The target was an arrestin-like N-terminal domain-containing protein from Thermogutta sp.

Target sequence: MEPTILVRLDSPRTTFQPGETLSGEFRLEGATREQLRAVELSVLWYTDGKGDQDLHVRHFERWAPETGDVIIPGRAFRFSTVLPKSPLSYDGLILRIRWCLRLRVFLKEGGEVHEEIPFRLGRTAPARVKLA

Starting nanobody, numbered sequentially: EVQLVESGGGLVQAGGSLRLSCAASGSDIKFHVSRWYRQAPGKQRELVASILYDGSADYVDSVKGRFTISRDNAENTLYLQMNSLKPEDTAVYYCWDVDLRKGSKDYWGQGTQVTVSS

Structure prediction before any mutation:
Amino acid sequence: MEPTILVRLDSPRTTFQPGETLSGEFRLEGATREQLRAVELSVLWYTDGKGDQDLHVRHFERWAPETGDVIIPGRAFRFSTVLPKSPLSYDGLILRIRWCLRLRVFLKEGGEVHEEIPFRLGRTAPARVKLA
Amino acid sequence: EVQLVESGGGLVQAGGSLRLSCAASGSDIKFHVSRWYRQAPGKQRELVASILYDGSADYVDSVKGRFTISRDNAENTLYLQMNSLKPEDTAVYYCWDVDLRKGSKDYWGQGTQVTVSS
Repeated sequence: MEPTILVRLDSPRTTFQPGETLSGEFRLEGATREQLRAVELSVLWYTDGKGDQDLHVRHFERWAPETGDVIIPGRAFRFSTVLPKSPLSYDGLILRIRWCLRLRVFLKEGGEVHEEIPFRLGRTAPARVKLA
Repeated sequence: EVQLVESGGGLVQAGGSLRLSCAASGSDIKFHVSRWYRQAPGKQRELVASILYDGSADYVDSVKGRFTISRDNAENTLYLQMNSLKPEDTAVYYCWDVDLRKGSKDYWGQGTQVTVSS
């Protein structure tokens, strides 16, 4: 039986401003504790485009029975992190900067289930704000 | 393939200091989430310290103010500076790393023994 990852953000928006808190909860359904090798939660940004991809982790949490962590299927686990000033999300032709919340669940028998929730950091186009 | 090799453990009297090293090969540690864990006899392996690519660090309460995690990207090496050591710090210390670009393939070192005598 393969687990289902359920994620709920406290603010169900897709765009956040620098310095805001990204928070919410996740829970795992459809698996037993004995089936789980590890669960990882990441808030990260990566580059997408020409050249080598960079990936930078802003927030990271991991639970594994091997290291004495407790993960209980069906139980809500809360997460919270303050988003930085930079880099902002960027959709250029040559280079893109993408932000996401990522959940990964690893099974003892092998394999992985994952959920990725993209979001933007910074102002949402197409606002044209003229500043003096 | 990533390999992690710890060194710097040993026997030290209470109040003393040790510096552990974890040399990484096969991948650039600058892209990793890196941690130190420890396992005392008869206990489960526990987190000691964690460091992100931007150098931000977090510690278990029992070691705050005494231990410092750091890394040298040029030498591809993770460190744990342990000061004011106590007998309850006696354990095998393990470095752990994951490169999130390559999926969640995590890697463990073989461990280094730290023994703190009273």

Every structure and outcome here came from a computational model and remains an unverified prediction.

## Positions 31 and 53

The first mutant changed F to L at position 31 in CDR1 and Y to N at position 53 in CDR2. F31 had grazed target D54 and L55, while Y53 lay against target H56. Consider this pair, which improved predicted binding and became the incumbent.

L31 made no lasting contact, but N53 hydrogen-bonded to the backbone of target L55 and V57. A small amide suits exposed strand backbone and probably helped, although neither replacement was tested alone.

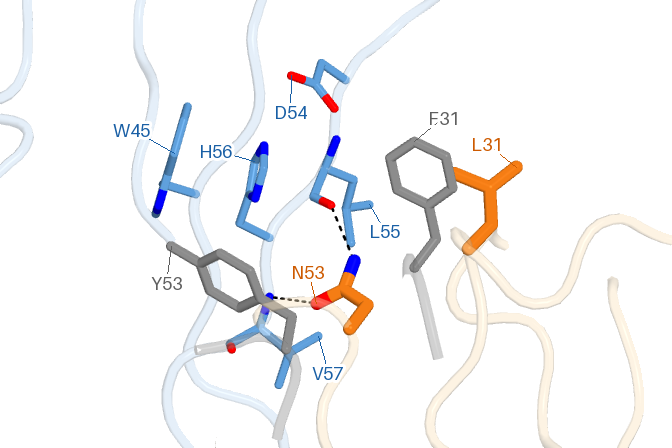
Y to N at position 53 and F to L at position 31 near target L55, H56 and V57, with old side chains gray, new ones orange and target residues blue. The close-ups each come from a single predicted structure, whose polar contacts are dashed; only those that persist from model to model count as bonds in the text.

## Positions 104 and 106

Next came S to W at position 104 and D to Y at position 106, both in CDR3. S104 had made a backbone hydrogen bond to target R104, and D106 had formed salt bridges with target R37 and R62. According to the prediction, this made the binder far worse at holding the target.

No reliable pose emerged. Removing the acid from two arginines was a plausible cause, as was the added bulk.

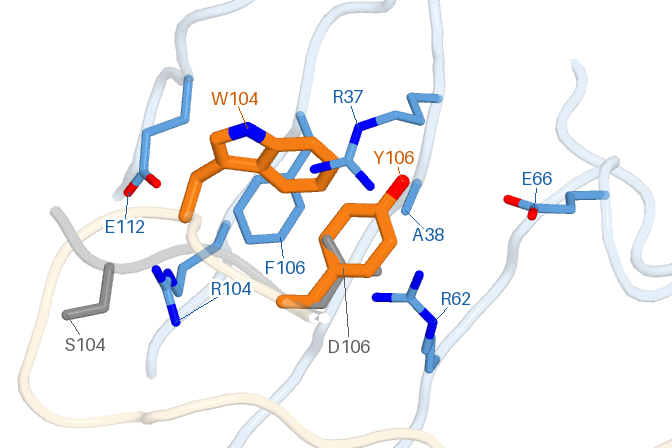
S to W at position 104 and D to Y at position 106, overlaid on the earlier pose near target R37, R62 and R104.

## Positions 33 and 100

This mutant changed V to T at position 33 in CDR1 and L to T at position 100 in CDR3. V33 had rested on target F60. L100 had covered target L55 and V57, with a backbone hydrogen bond to target R102. What happened to predicted binding was that it fell sharply.

The model could not place the binder convincingly. Both threonines brought hydroxyls to a hydrophobic patch, which probably suited them poorly.

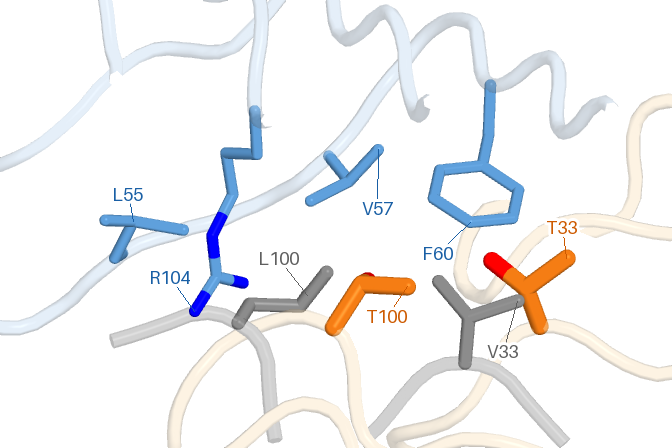
V to T at position 33 and L to T at position 100, near target L55, V57 and F60.

## Positions 100 and 101

Here CDR3 took L to R at position 100 and R to D at position 101. The leucine had sat on target L55 and V57, whereas R101 only brushed target R104. Consider these replacements, which greatly weakened modelled binding.

The pose was uncertain. Putting a charge on that nonpolar surface may have been costly, but the neighboring charge reversal could also have contributed.

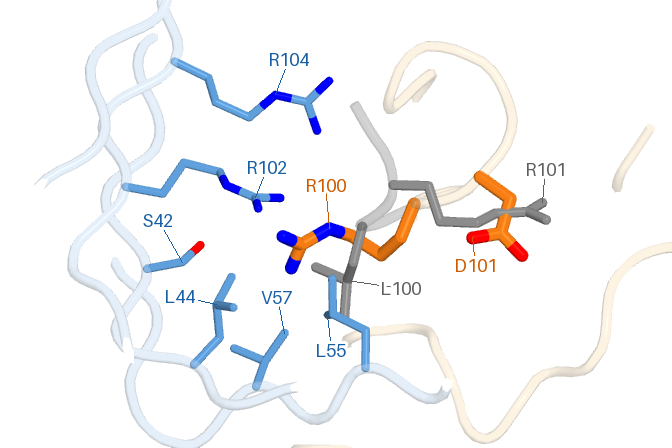
L to R at position 100 and R to D at position 101, near target L55, V57, R102 and R104.

## Positions 33 and 102

The replacements were V to L at position 33 and, in CDR3, K to Y at position 102. V33 had touched target F60, and K102 had leaned on target R102. According to the prediction, the mutant held the target much less well.

No dependable pose was available to explain why. Leucine kept position 33 hydrophobic, so its shape or the new tyrosine may have been the difficulty.

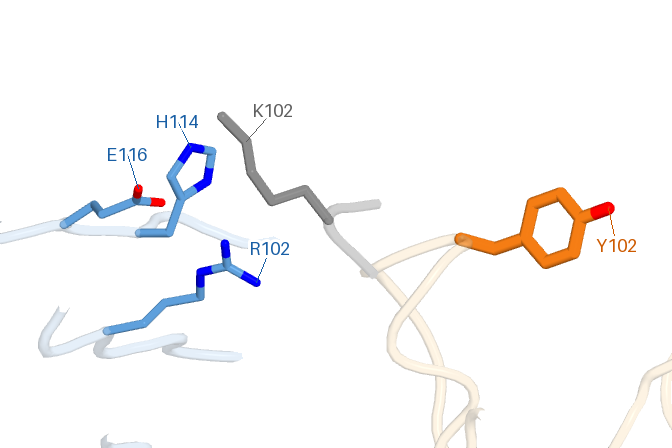
K to Y at position 102, overlaid on the earlier pose beside target R102, H114 and E116.

## Positions 54 and 100

This mutant combined D to T at position 54 in CDR2 with L to R at position 100. Binder D54 had formed a salt bridge with target R58, and L100 had covered target L55 and V57. Predicted binding went down steeply.

T54 touched target H56 and R58 and hydrogen-bonded to the V57 backbone. R100 lay across target V57 and F60, gaining a salt bridge with E40 and a hydrogen bond to S42, but came close to the positive target R104. That repulsion and the lost bridge to R58 may have outweighed the gains.

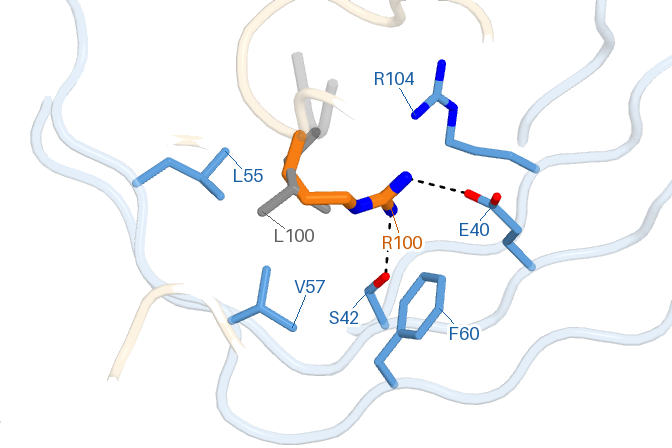
L to R at position 100, among target E40, S42, V57, F60 and R104.

## Positions 35 and 96

Next were R to D at position 35 in CDR1 and W to D at position 96 in CDR3. Both original residues had pressed against target F60, and W96 also met target R62. Consider this pair, which severely reduced expected binding.

The model found no trustworthy arrangement. Two short carboxylates presumably could not cover a phenyl ring as tryptophan and a long arginine had.

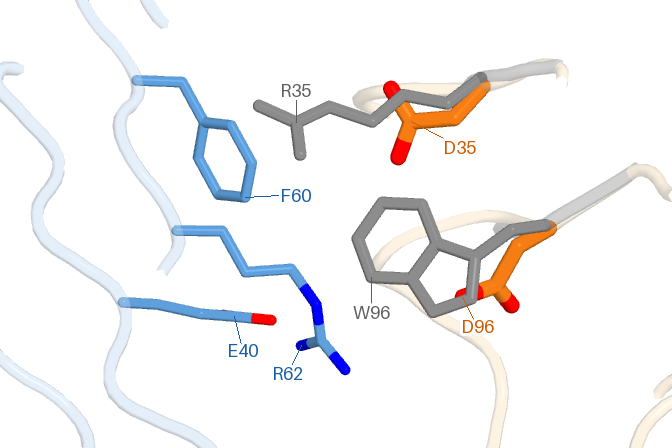
R to D at position 35 and W to D at position 96, overlaid on the earlier pose near target E40, F60 and R62.

## Positions 52 and 98

This mutant changed L to Y at position 52 in CDR2 and V to I at position 98 in CDR3. L52 had contacted target V57 and R58, and V98 had contacted target F60. According to the prediction, the binder became far worse at holding the target.

I98 stayed on F60, while Y52 lay along target R58, H59 and F60. Despite new contacts elsewhere, hydrogen bonds from binder N53 to target L55 and from binder D99 to target R104 disappeared. The larger side chains may have shifted the binder.

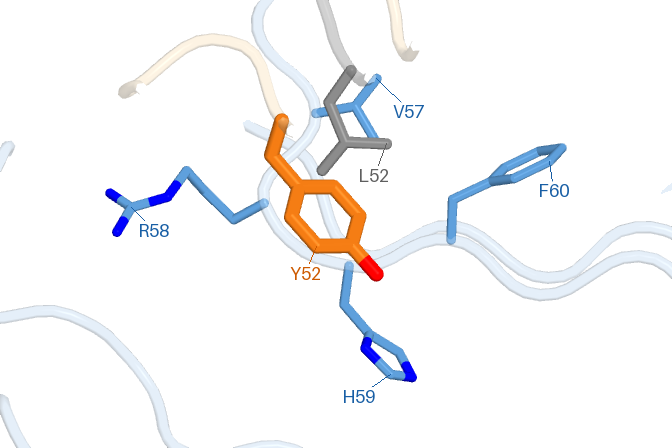
L to Y at position 52, beside target V57, R58, H59 and F60.

## Positions 29 and 30

CDR1 received I to S at position 29 and K to R at position 30, where neither residue had touched the target consistently. What happened to predicted binding was that it rose, and this mutant became the incumbent.

S29 remained out of contact, R30 formed a salt bridge with target D52, and binder H32 settled onto target L55. Either the charge pair or a change in loop shape could have helped.

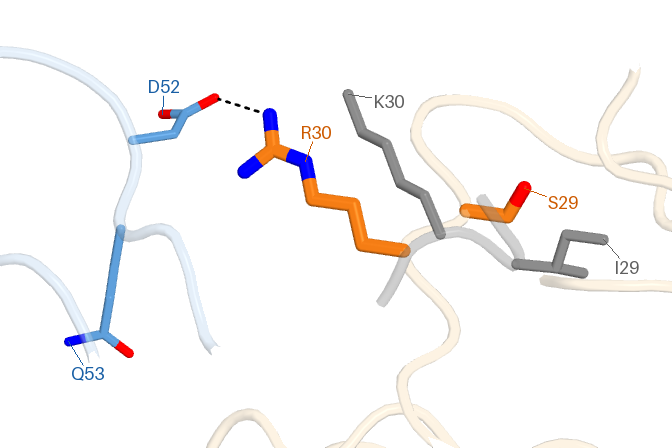
I to S at position 29 and K to R at position 30, near target D52 and Q53.

## Positions 52 and 100

The replacements were L to M at position 52 and L to Y at position 100. L52 had met target V57 and R58, while L100 in this incumbent rested on target L55 and F60. Consider this combination, which greatly worsened predicted binding.

M52 touched target V57 and F60. Y100 hydrogen-bonded to target E40 and spread across S42, L44, L55, V57, F60 and R104. These broad contacts did not explain the decline, and touching more surface was no guarantee of a better fit.

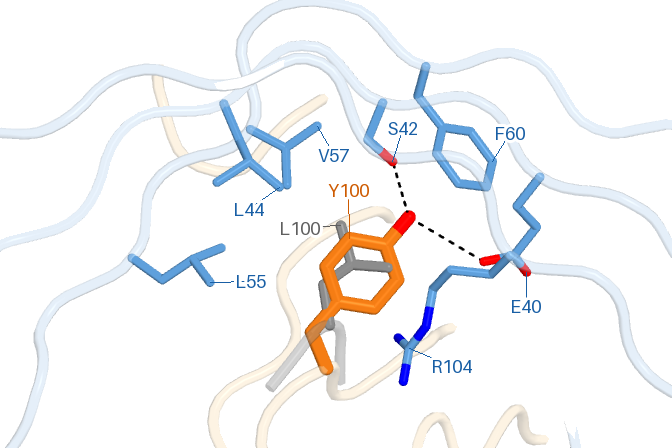
L to Y at position 100, among target E40, L44, L55, V57, F60 and R104.

## Positions 99 and 106

This CDR3 mutant changed D to S at position 99 and D to I at position 106. D99 had lightly touched target R104, while D106 paired with target R37 and R62. According to the prediction, the binder's hold became much weaker.

S99 had no stable contact, and I106 merely rested against R62. Both salt bridges were gone, again suggesting that these arginines favored an acidic partner.

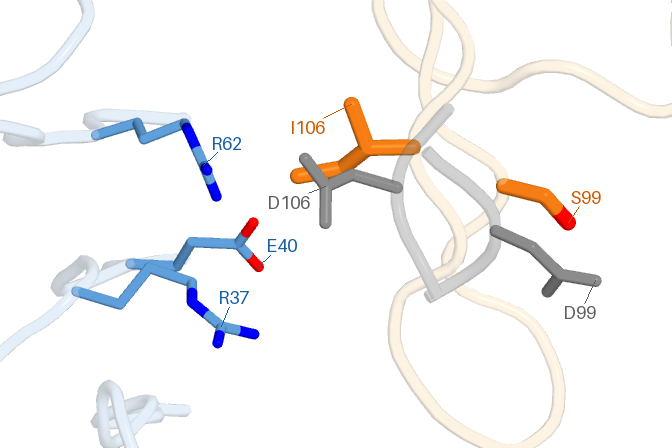
D to S at position 99 and D to I at position 106, with target R37, E40 and R62.

## Positions 32 and 100

Next came H to F at position 32 in CDR1 and L to V at position 100. H32 had contacted target L55 and V57, and L100 had contacted target L55 and F60. Modelled binding went down.

F32 kept only L55. V100 touched target L55 and V57 and retained the backbone bond to target R102, but missed F60. Binder R30 also lost its salt bridge. Valine's shorter reach may have mattered, although this decline was milder than those involving T, R or Y at position 100.

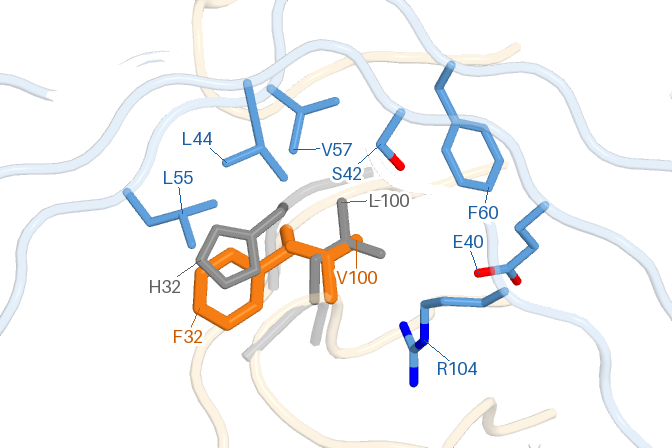
H to F at position 32 and L to V at position 100, near target L55, V57 and F60.

## Positions 30 and 104

This mutant changed R to K at position 30, restoring the original residue, and S to M at position 104. R30 had paired with target D52, and S104 had made a backbone hydrogen bond to target R104. Consider this pair, which improved predicted binding and became the incumbent.

K30 only skimmed target D52 and Q53, so that salt bridge appeared dispensable. M104 kept the backbone bond, and binder D106 now sat near the like-charged target E40. The contacts did not account for the gain.

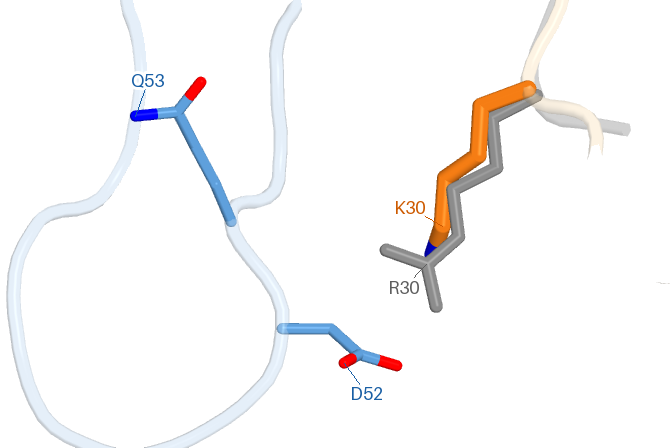
R to K at position 30, beside target D52 and Q53.

## Positions 53 and 101

The replacements were N to A at position 53 and R to I at position 101. N53 had hydrogen-bonded to the backbone of target L55 and V57, while R101 grazed target Q53, L55 and R104. According to the prediction, the mutant was far worse at holding the target.

A53 lost contact and I101 settled on target L55. Binder L100 left target V57 and F60, and binder D99 lost its backbone bond to target R104. Removing the amide probably hurt, but CDR3 was disturbed too.

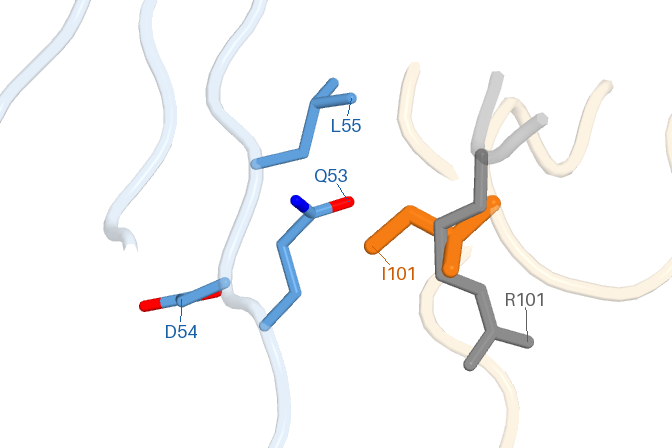
R to I at position 101, near target Q53, D54 and L55.

## Positions 28 and 101

This mutant changed D to I at position 28 in CDR1 and R to G at position 101. D28 had made no regular contact, and R101 only glancing ones. What happened to predicted binding was that it dropped.

I28 stayed clear, and G101 brushed target L55. Binder D99 again lost its bond to target R104, L100 left target V57, and framework W108 stopped resting on target E66. Those first two losses had also accompanied I101, suggesting that arginine helped position CDR3.

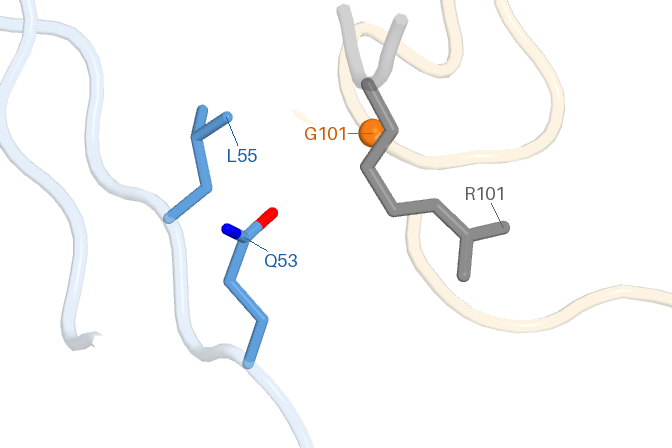
R to G at position 101, near target Q53 and L55.

## What the target favored

The best design was the incumbent that acquired M104, and it was predicted to bind far better than the start, with a confidently modelled interface. It carried I to S at position 29, F to L at position 31, Y to N at position 53 and S to M at position 104.

Final sequence: EVQLVESGGGLVQAGGSLRLSCAASGSDSKLHVSRWYRQAPGKQRELVASILNDGSADYVDSVKGRFTISRDNAENTLYLQMNSLKPEDTAVYYCWDVDLRKGMKDYWGQGTQVTVSS

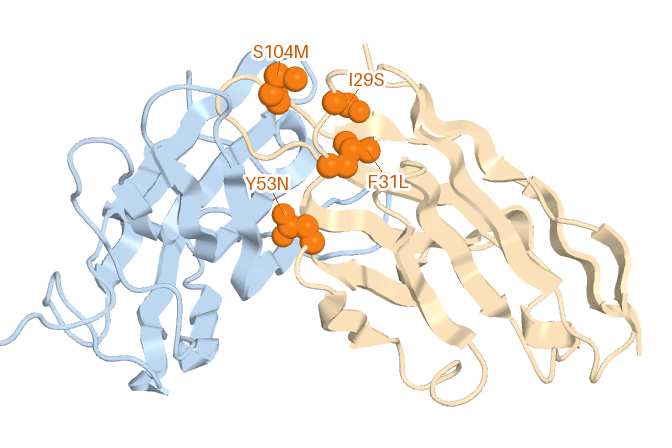
The whole final complex, with the target pale blue, the binder pale orange and side chains differing from the start as orange spheres.

Because replacements came in pairs, individual preferences remained inferences. The predictions favored covering target L55, V57 and F60 with modest hydrophobic side chains at binder V33, L52, V98 and L100, supported by H32, R35 and W96. They favored a small amide at binder position 53 for the target backbone, an acid at 106 for target R37 and R62, and arginine at 101. Backbone bonds from binder D99, L100 and M104 reached target R102 and R104, while the untested framework residues Y37, Q44, R45 and W108 met the target's P65 to G68 loop.

The predictions argued against putting polar or charged replacements on the hydrophobic patch, crowding it with larger side chains, or giving up the acid at binder position 106.